Client: The target is a LAGLIDADG homing endonuclease domain-containing protein from Candidatus Omnitrophota: MFDDGQGDLFLSKEKQLLKWCRQKGVFSKAEVISFGTKNYYLRADRTVRDFVRQGIARKIGKDECMRRNLKGKMAWYEFVKIL

The starting nanobody, numbered sequentially along its chain, is: QVQLQESGGGLVQAGGSLRLSCAASRSFSSFYFMNWYRQPPGMQRELVATISNNGFIYYADSVKGRFTISRDRARNTVYLQMNSLKPEDTGVYYCNARVIGGWDDDEEEYWGQGTQVTVSS

The predicted pose of the binder on its target:
């Protein structure tokens, strides 16, 4: 993917993903992968794992996913506002 | 466990064509990327092309317009059609599968043993 202007085009792929995660708030691994393929960022799923390790996002547990009606076979994540 | 077997490598003159195949020993039920990498003599392995199970395709700039990745789902086989070959395309070509875990953070990654491609001038 090539940059074509200002704003998000100056951000690294990692920072673009971070901005997307913040805007989504709650998102699935499937959505992360879709973001990655649409933006030619094939390692987006690995980067979200790093966000979890850094405390930027958290992985939502299975019981909580059921209570919140977060469906599907893939993991769900929530952006942590502290950063 | 999954085995990946590359074939189709060989010696070809510049301007020629080769078709590489990568047969997987089973299909995958989760999301995956199938990749072709190459390792030129004395250099690091580099990504050449990618195809995902939902049809996403990527090519390195050095091969765009000359190489085509495709698959045959029934045979669990991915192909790399290489046209207009150049001496710079010489190297060992590896098939790679990256299978993405659904819930768990674990992923599976598999490599073939490689097939030699030599492009003579």
């Amino acid at each position: 993917m090539f940059d074509d202007g200002q704003g998000d085009l100056f951000l690294s792929k990692e920072k673009q993903l971070l901005k997307w995660c913040r805007q989504k708030g709650v998102f699935s691994k499937a959505e992360v992968i879709s973001f990655g393929t649409k933006n030619y960022y094939l390692r987006a799923d690995r980067t979200v794992r790093d966000f979890v390790r850094q405390g930027i996002a958290r992985k939502i547990g299975k019981d909580e996913c059921m209570r919140r009606n977060l469906k599907g076979k893939m993991a769900w994540y929530e952006f942590v506002k502290i950063l | 466990q999954v085995q990946l077997q590359e074939s189709g490598g060989g010696l070809v003159q510049a301007g020629g064509s080769l078709r590489l195949s990568c047969a997987a020993s089973r299909s995958f039920s989760s999301f995956y990327f199938m990749n072709w990498y190459r390792q030129p003599p004395g250099m690091q392995r580099e990504l050449v092309a990618t195809i995902s199970n939902n049809g996403f395709i990527y090519y390195a700039d050095s091969v765009k317009g000359r190489f085509t990745i495709s698959r045959d789902r029934a045979r669990n086989t991915v192909y790399l059609q290489m046209n207009s070959l150049k001496p710079e395309d010489t190297g060992v070509y590896y098939c790679n599968a990256r299978v993405i875990g659904g819930w768990d953070d674990d992923e599976e990654e598999y490599w073939g043993q490689g097939t030699q491609v030599t492009v003579s001038s």

Where do they meet?

Consultant: The nanobody's CDR1 and CDR2 loops cover target Ile33, Thr37, Tyr40 and Leu42. Its acidic CDR3 reaches target Lys29, Arg46, Arg49, Lys59 and the loop around Met74. All structures and binding changes here are computed, not measured. Each trial builds on the reference, the best design so far.

Client: True or false: N53S binds less tightly than the starting design.

Consultant: True, far less tightly, by prediction. Binder Asn53 in CDR2 has no stable target contact, yet the serine variant cannot be docked reliably. The contacts don't explain this.

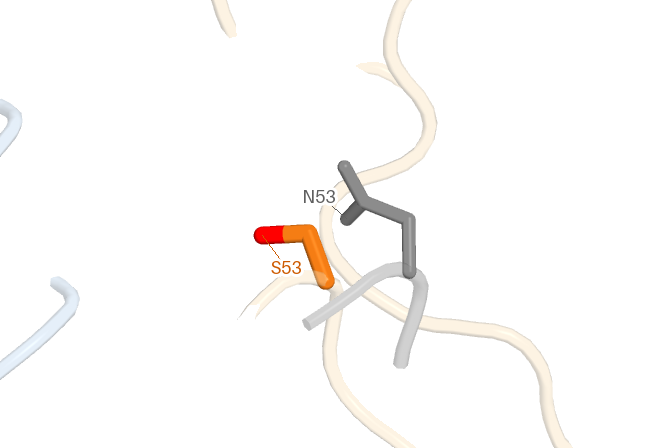
N53S has no target residue near enough to draw; close-ups show old side chains gray, new ones orange and target residues blue. Only one of the repeated predictions is pictured each time, with dashes for its possible hydrogen bonds; the text follows the consensus of the predictions, so the two can differ.

Client: Does F33N/G102L make a better or a worse binder?

Consultant: A much worse one, with no dependable pose predicted. In the reference, CDR1 Phe33 rests against target Thr37, and CDR3 Gly102 hydrogen-bonds through its backbone to target Lys29 and Ala75. Either mutation could be responsible.

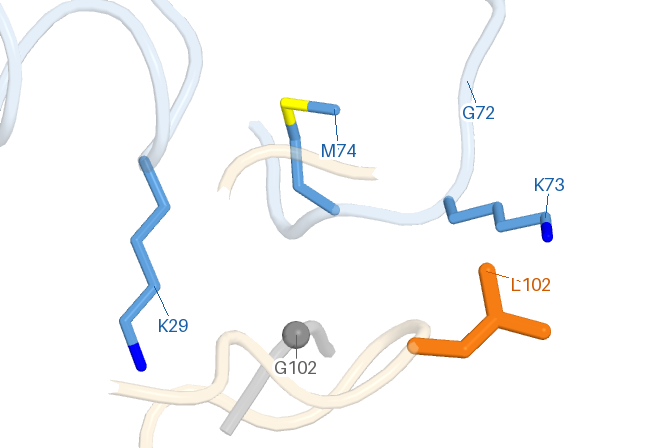
G102L is shown with target Lys29, Gly72, Lys73 and Met74.

Client: Explain what G102L alone does to binding.

Consultant: It leaves predicted binding about unchanged, so it is not kept. Leucine retains the Ala75 bond and trades the Lys29 bond for packing against target Lys73 and Met74. That implicates F33N in the previous trial, perhaps through loss of the aromatic ring.

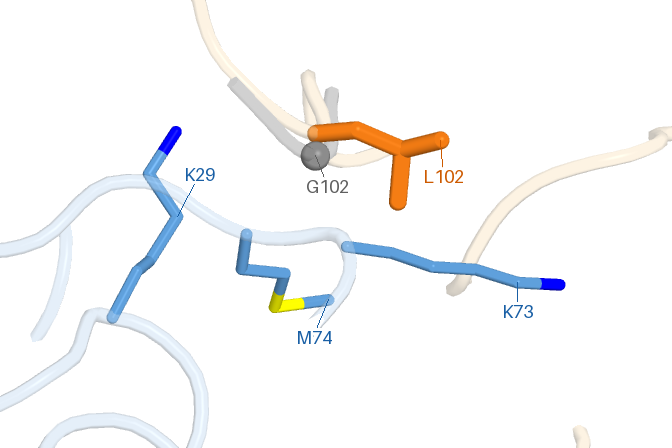
G102L is shown with target Lys29, Lys73 and Met74.

Client: True or false: G101H binds less tightly than the reference.

Consultant: False; predicted binding is roughly equal, and the reference stands. This CDR3 position bonds to target Lys29 through its backbone, which histidine does just as glycine does.

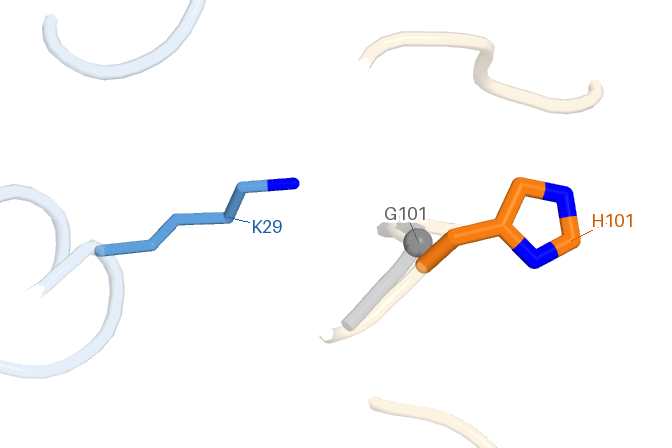
G101H is shown with target Lys29.

Client: Is F31K a better or a worse binder?

Consultant: Far worse, in the model, with no reliable placement. CDR1 Phe31 lies against target Ile33. Lysine probably covers that hydrophobic side chain poorly, and it brings positive charge to an already basic site.

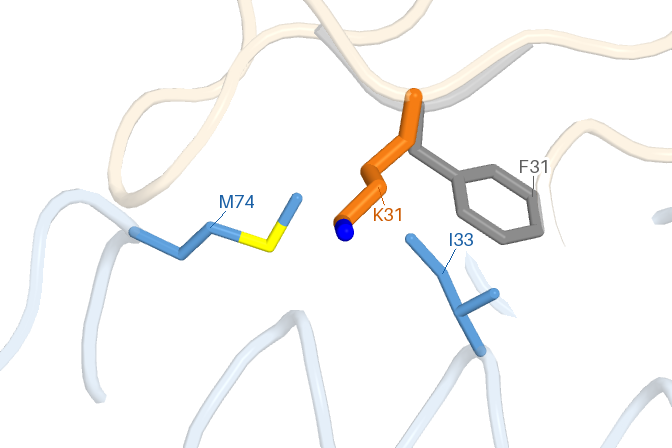
F31K, overlaid on the reference pose, is shown with target Ile33 and Met74.

Client: What does F56H/W103Y do to binding?

Consultant: It impairs predicted binding and leaves the pose uncertain. CDR2 Phe56 covers target Thr37, Tyr40 and Leu42, while CDR3 Trp103 spreads across Lys59, Gly61, Lys62 and Ala75. Smaller, more polar rings may fill these surfaces less well, though their effects cannot be separated.

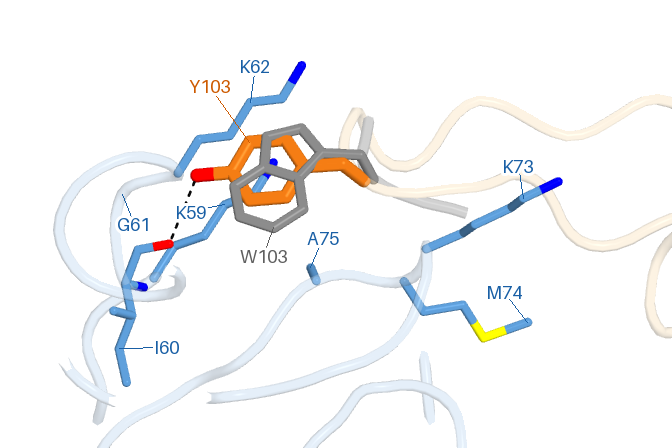
W103Y is shown with target Lys59 through Lys62 and Lys73 through Ala75.

Client: True or false: G101D/E107D binds less tightly than the reference.

Consultant: False; it is predicted to bind more tightly and becomes the reference. Asp101 keeps the backbone bond to target Lys29. Nearby in CDR3, Asp107 retains the salt bridge to target Arg46 but releases Arg49, which binder Asp106 takes up. Binder Glu109 also pairs with target Arg43. The acids may now match the arginines better, but neither mutation can be credited alone.

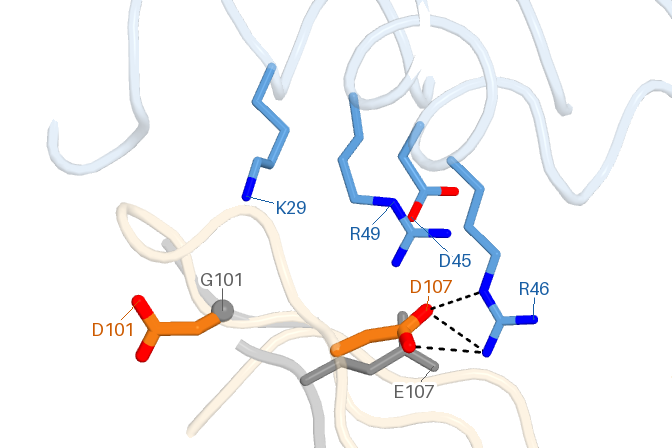
G101D/E107D is shown with target Lys29, Asp45, Arg46 and Arg49.

Client: Does Y58L/R98N give a better or a worse binder?

Consultant: A worse one, by prediction. CDR2 Tyr58 leans on target Tyr40, which leucine only grazes. CDR3 Arg98 bonds to the target's Leu42 backbone and pairs with Asp45; the short, neutral asparagine does neither. Both losses could contribute.

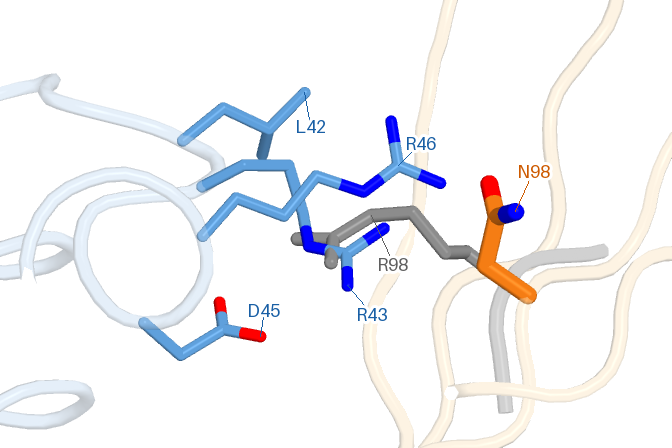
R98N is shown with target Leu42, Arg43, Asp45 and Arg46.

Client: Explain the effect of F31Y/N54D/G102D.

Consultant: It enhances predicted binding, and all three mutations carry forward. Tyr31 keeps a ring on target Ile33, and CDR2 Asp54 has no lasting contact, like the asparagine before it. Asp102 preserves the Ala75 bond and adds packing against target Lys73 and Met74. Leucine packed there without benefit, so extra negative charge is a plausible, unisolated cause.

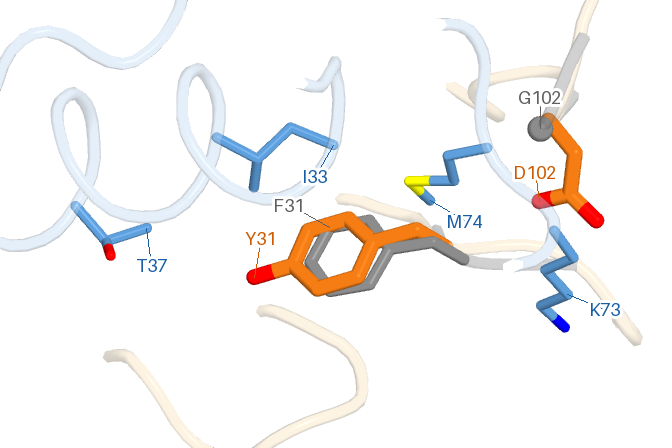
F31Y and G102D are shown with target Ile33, Thr37, Lys73 and Met74.

Client: True or false: Y58F/D101N/D107A binds less tightly than the reference.

Consultant: True, it is expected to bind less tightly. Phe58 still meets target Tyr40 and adds Leu42, and Asn101 keeps the Lys29 bond. However, Ala107 cannot pair with target Arg46, and binder Glu109 loses that partner too. Removing acids is the likelier cost.

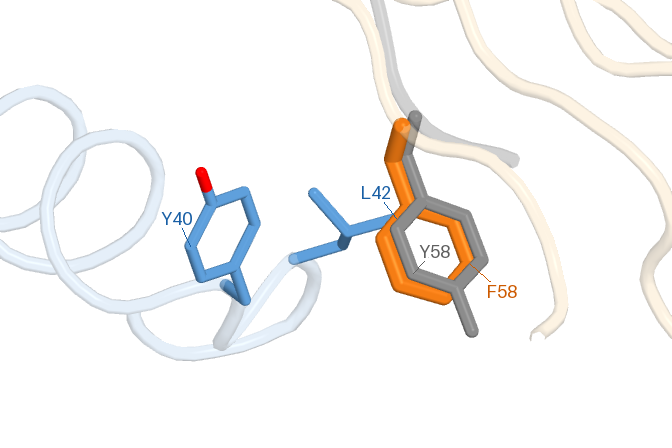
Y58F is shown with target Tyr40 and Leu42.

Client: Is F56Y/D105W/D107Y better or worse?

Consultant: Much worse, with no credible complex predicted. CDR3 Asp105 ordinarily pairs with target Lys59 and hydrogen-bonds to Tyr77, while Asp107 pairs with Arg46. Bulky neutral rings cannot form those salt bridges. The hydroxyl added at 56, by target Tyr40 and Leu42, may also matter.

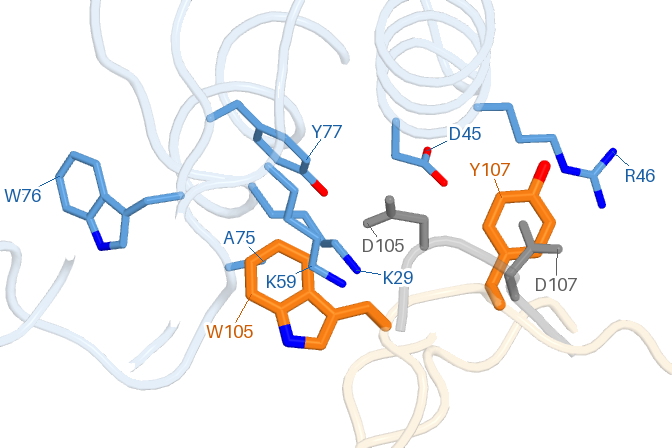
D105W and D107Y, overlaid on the reference pose, are shown with target Lys29, Asp45, Arg46, Lys59 and Tyr77.

Client: What does D101G/D102G/D107E do to binding?

Consultant: It sharply impairs predicted binding. With CDR3 back to its starting sequence, the backbone bonds and the Arg46 bridge survive. But position 102 stops packing on target Lys73 and Met74, binder Ile100 leaves Ile33, and binder Asp106 loses Arg49 and Arg53. These aspartates seem to help collectively, perhaps through both charge and loop shape.

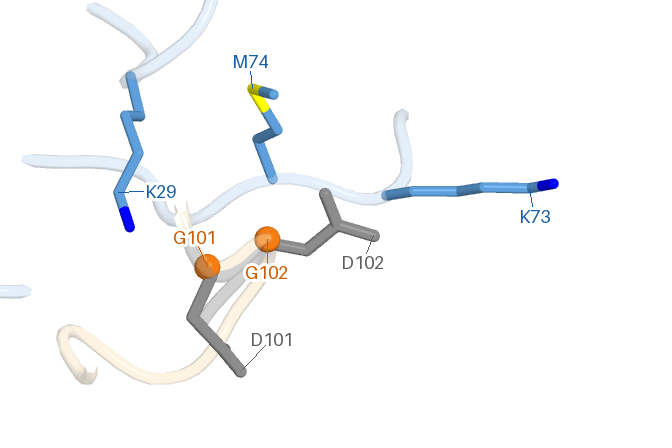
D101G and D102G are shown with target Lys29, Lys73 and Met74.

Client: True or false: E109D binds less tightly than the reference.

Consultant: True, according to the model. This CDR3 acid still pairs with target Arg46, but binder Asp106 loses its bridge to Arg49. Charge is conserved, so the shorter side chain may shift the surrounding network.

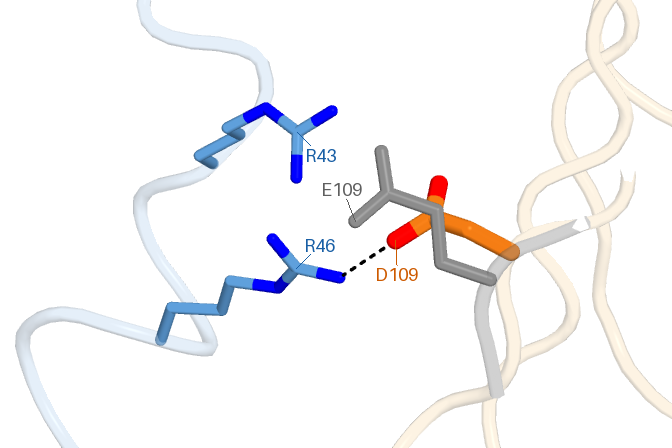
E109D is shown with target Arg43 and Arg46.

Client: Does D106E/D107Y make a better or a worse binder?

Consultant: A far worse one, computationally, without a trustworthy pose. In the reference, Asp106 pairs with target Arg49 and Arg53, and Asp107 with Arg46. Lengthening one acid and removing its neighbor probably spoils the fit to that helix.

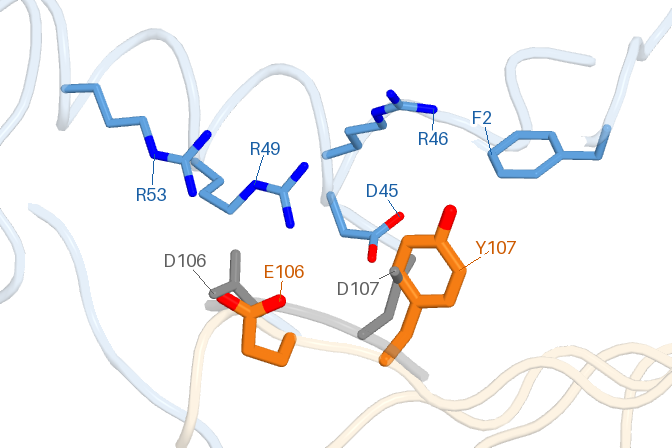
D106E/D107Y is shown with target Asp45, Arg46, Arg49 and Arg53.

Client: Explain what Y58M/I100H/E109D does.

Consultant: It greatly impairs predicted binding, and no firm pose emerges. It replaces the ring on target Tyr40, makes the CDR3 contact with Ile33 more polar, and shortens the acid at Arg46. E109D is unfavorable alone; the others may add to the cost.

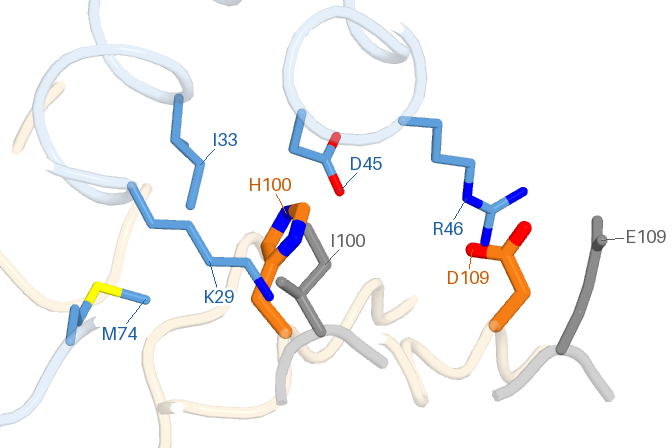
I100H and E109D are shown with target Lys29, Ile33, Asp45, Arg46 and Met74.

Client: True or false: D102F/D105I binds less tightly than the reference.

Consultant: True, far less tightly in the prediction. Phe102 keeps the Ala75 bond and packs against target Lys29, Ala30 and Met74. Ile105 merely brushes Lys59, losing that salt bridge and the Tyr77 bond, while binder Trp103 slides toward Lys73 and Met74. Hydrophobic contact apparently cannot replace the polar pairing.

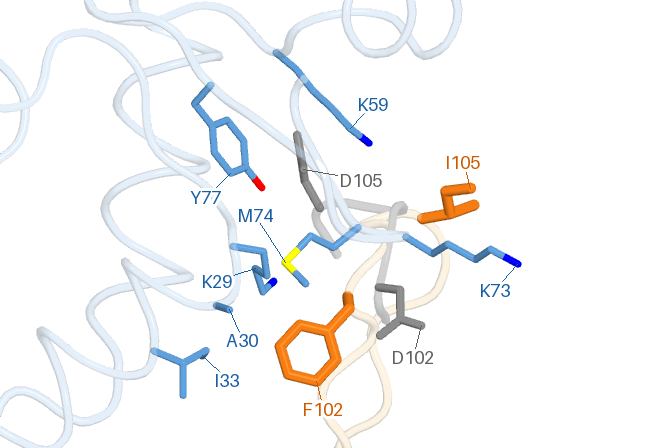
D102F/D105I is shown with target Lys29, Ala30, Lys59, Met74 and Tyr77.

Client: On the current reference, does N53S make a better or a worse binder?

Consultant: A better one, by prediction, and it is kept. Neither asparagine nor serine holds a target contact here, though binder Asp105 gains packing against target Tyr77. The contacts don't explain the reversal from the first trial; the effect seems to depend on the surrounding sequence.

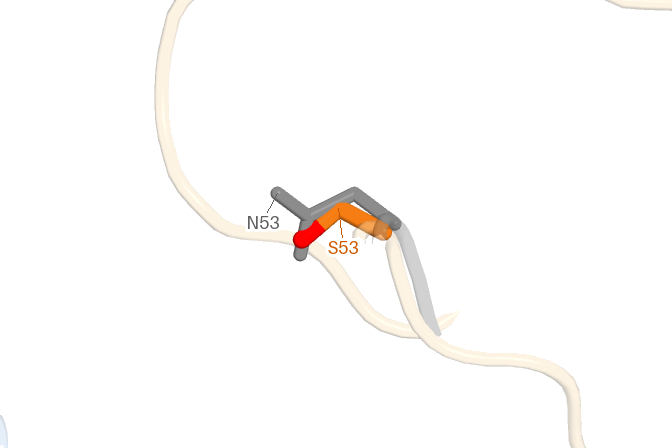
N53S is shown with no target residue close enough to draw.

Client: What does R98F do to binding?

Consultant: It severely impairs predicted binding, leaving no convincing pose. Phenylalanine can neither bond to the target's Leu42 backbone nor pair with Asp45. As the asparagine variant also suggests, these links seem to outweigh arginine's repulsion from target Arg43 and Arg46.

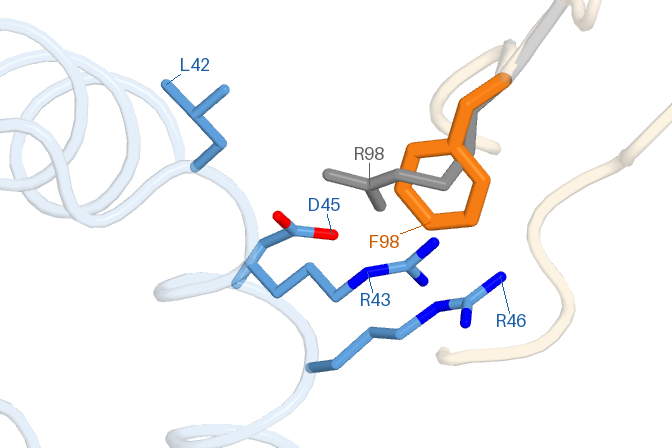
R98F, overlaid on the reference pose, is shown with target Leu42, Arg43, Asp45 and Arg46.

Client: Which design is best overall?

Consultant: The one carrying F31Y/N53S/N54D/G101D/G102D/E107D, which has a confidently modelled interface and is predicted to bind far better than the start: QVQLQESGGGLVQAGGSLRLSCAASRSFSSYYFMNWYRQPPGMQRELVATISSDGFIYYADSVKGRFTISRDRARNTVYLQMNSLKPEDTGVYYCNARVIDDWDDDDEEYWGQGTQVTVSS

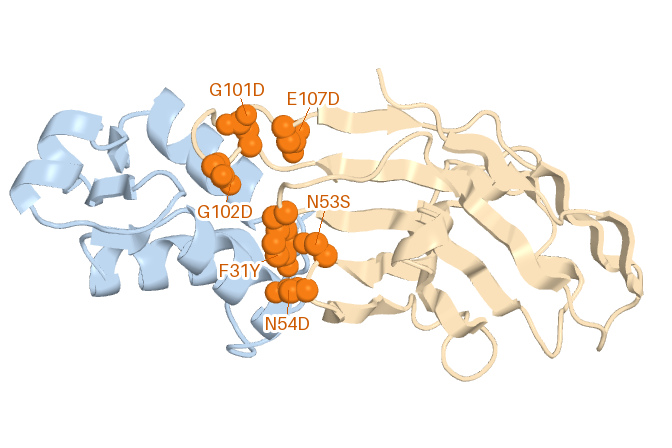
The final complex shows the target pale blue, the binder pale orange and the changed side chains as orange spheres.

Client: What does this target want from a binder?

Consultant: The predictions favor an acidic CDR3 with well-matched side-chain lengths: Asp105 at target Lys59 and Tyr77, Asp106 at Arg49 and Arg53, Asp107 at Arg46, and Glu109 at Arg43 and Arg46. Binder positions 101 and 102 bond through their backbones and tolerate some variation, though the best design has aspartate at both. Binder Arg98 supplies a positive charge for target Asp45.

They also favor aromatic rings at binder 31, 33, 56 and 58, along with Ile100, over target Ile33, Thr37, Tyr40 and Leu42, and Trp103 against the Lys59 to Lys62 stretch. Several of these preferences rest on combined mutations. The predictions argue against lysine at 31, replacing Arg98, shortening Glu109, or trading CDR3 aspartates for hydrophobic groups where they form salt bridges. Even a position without contacts, such as 53, needs reassessing as the rest of the binder changes.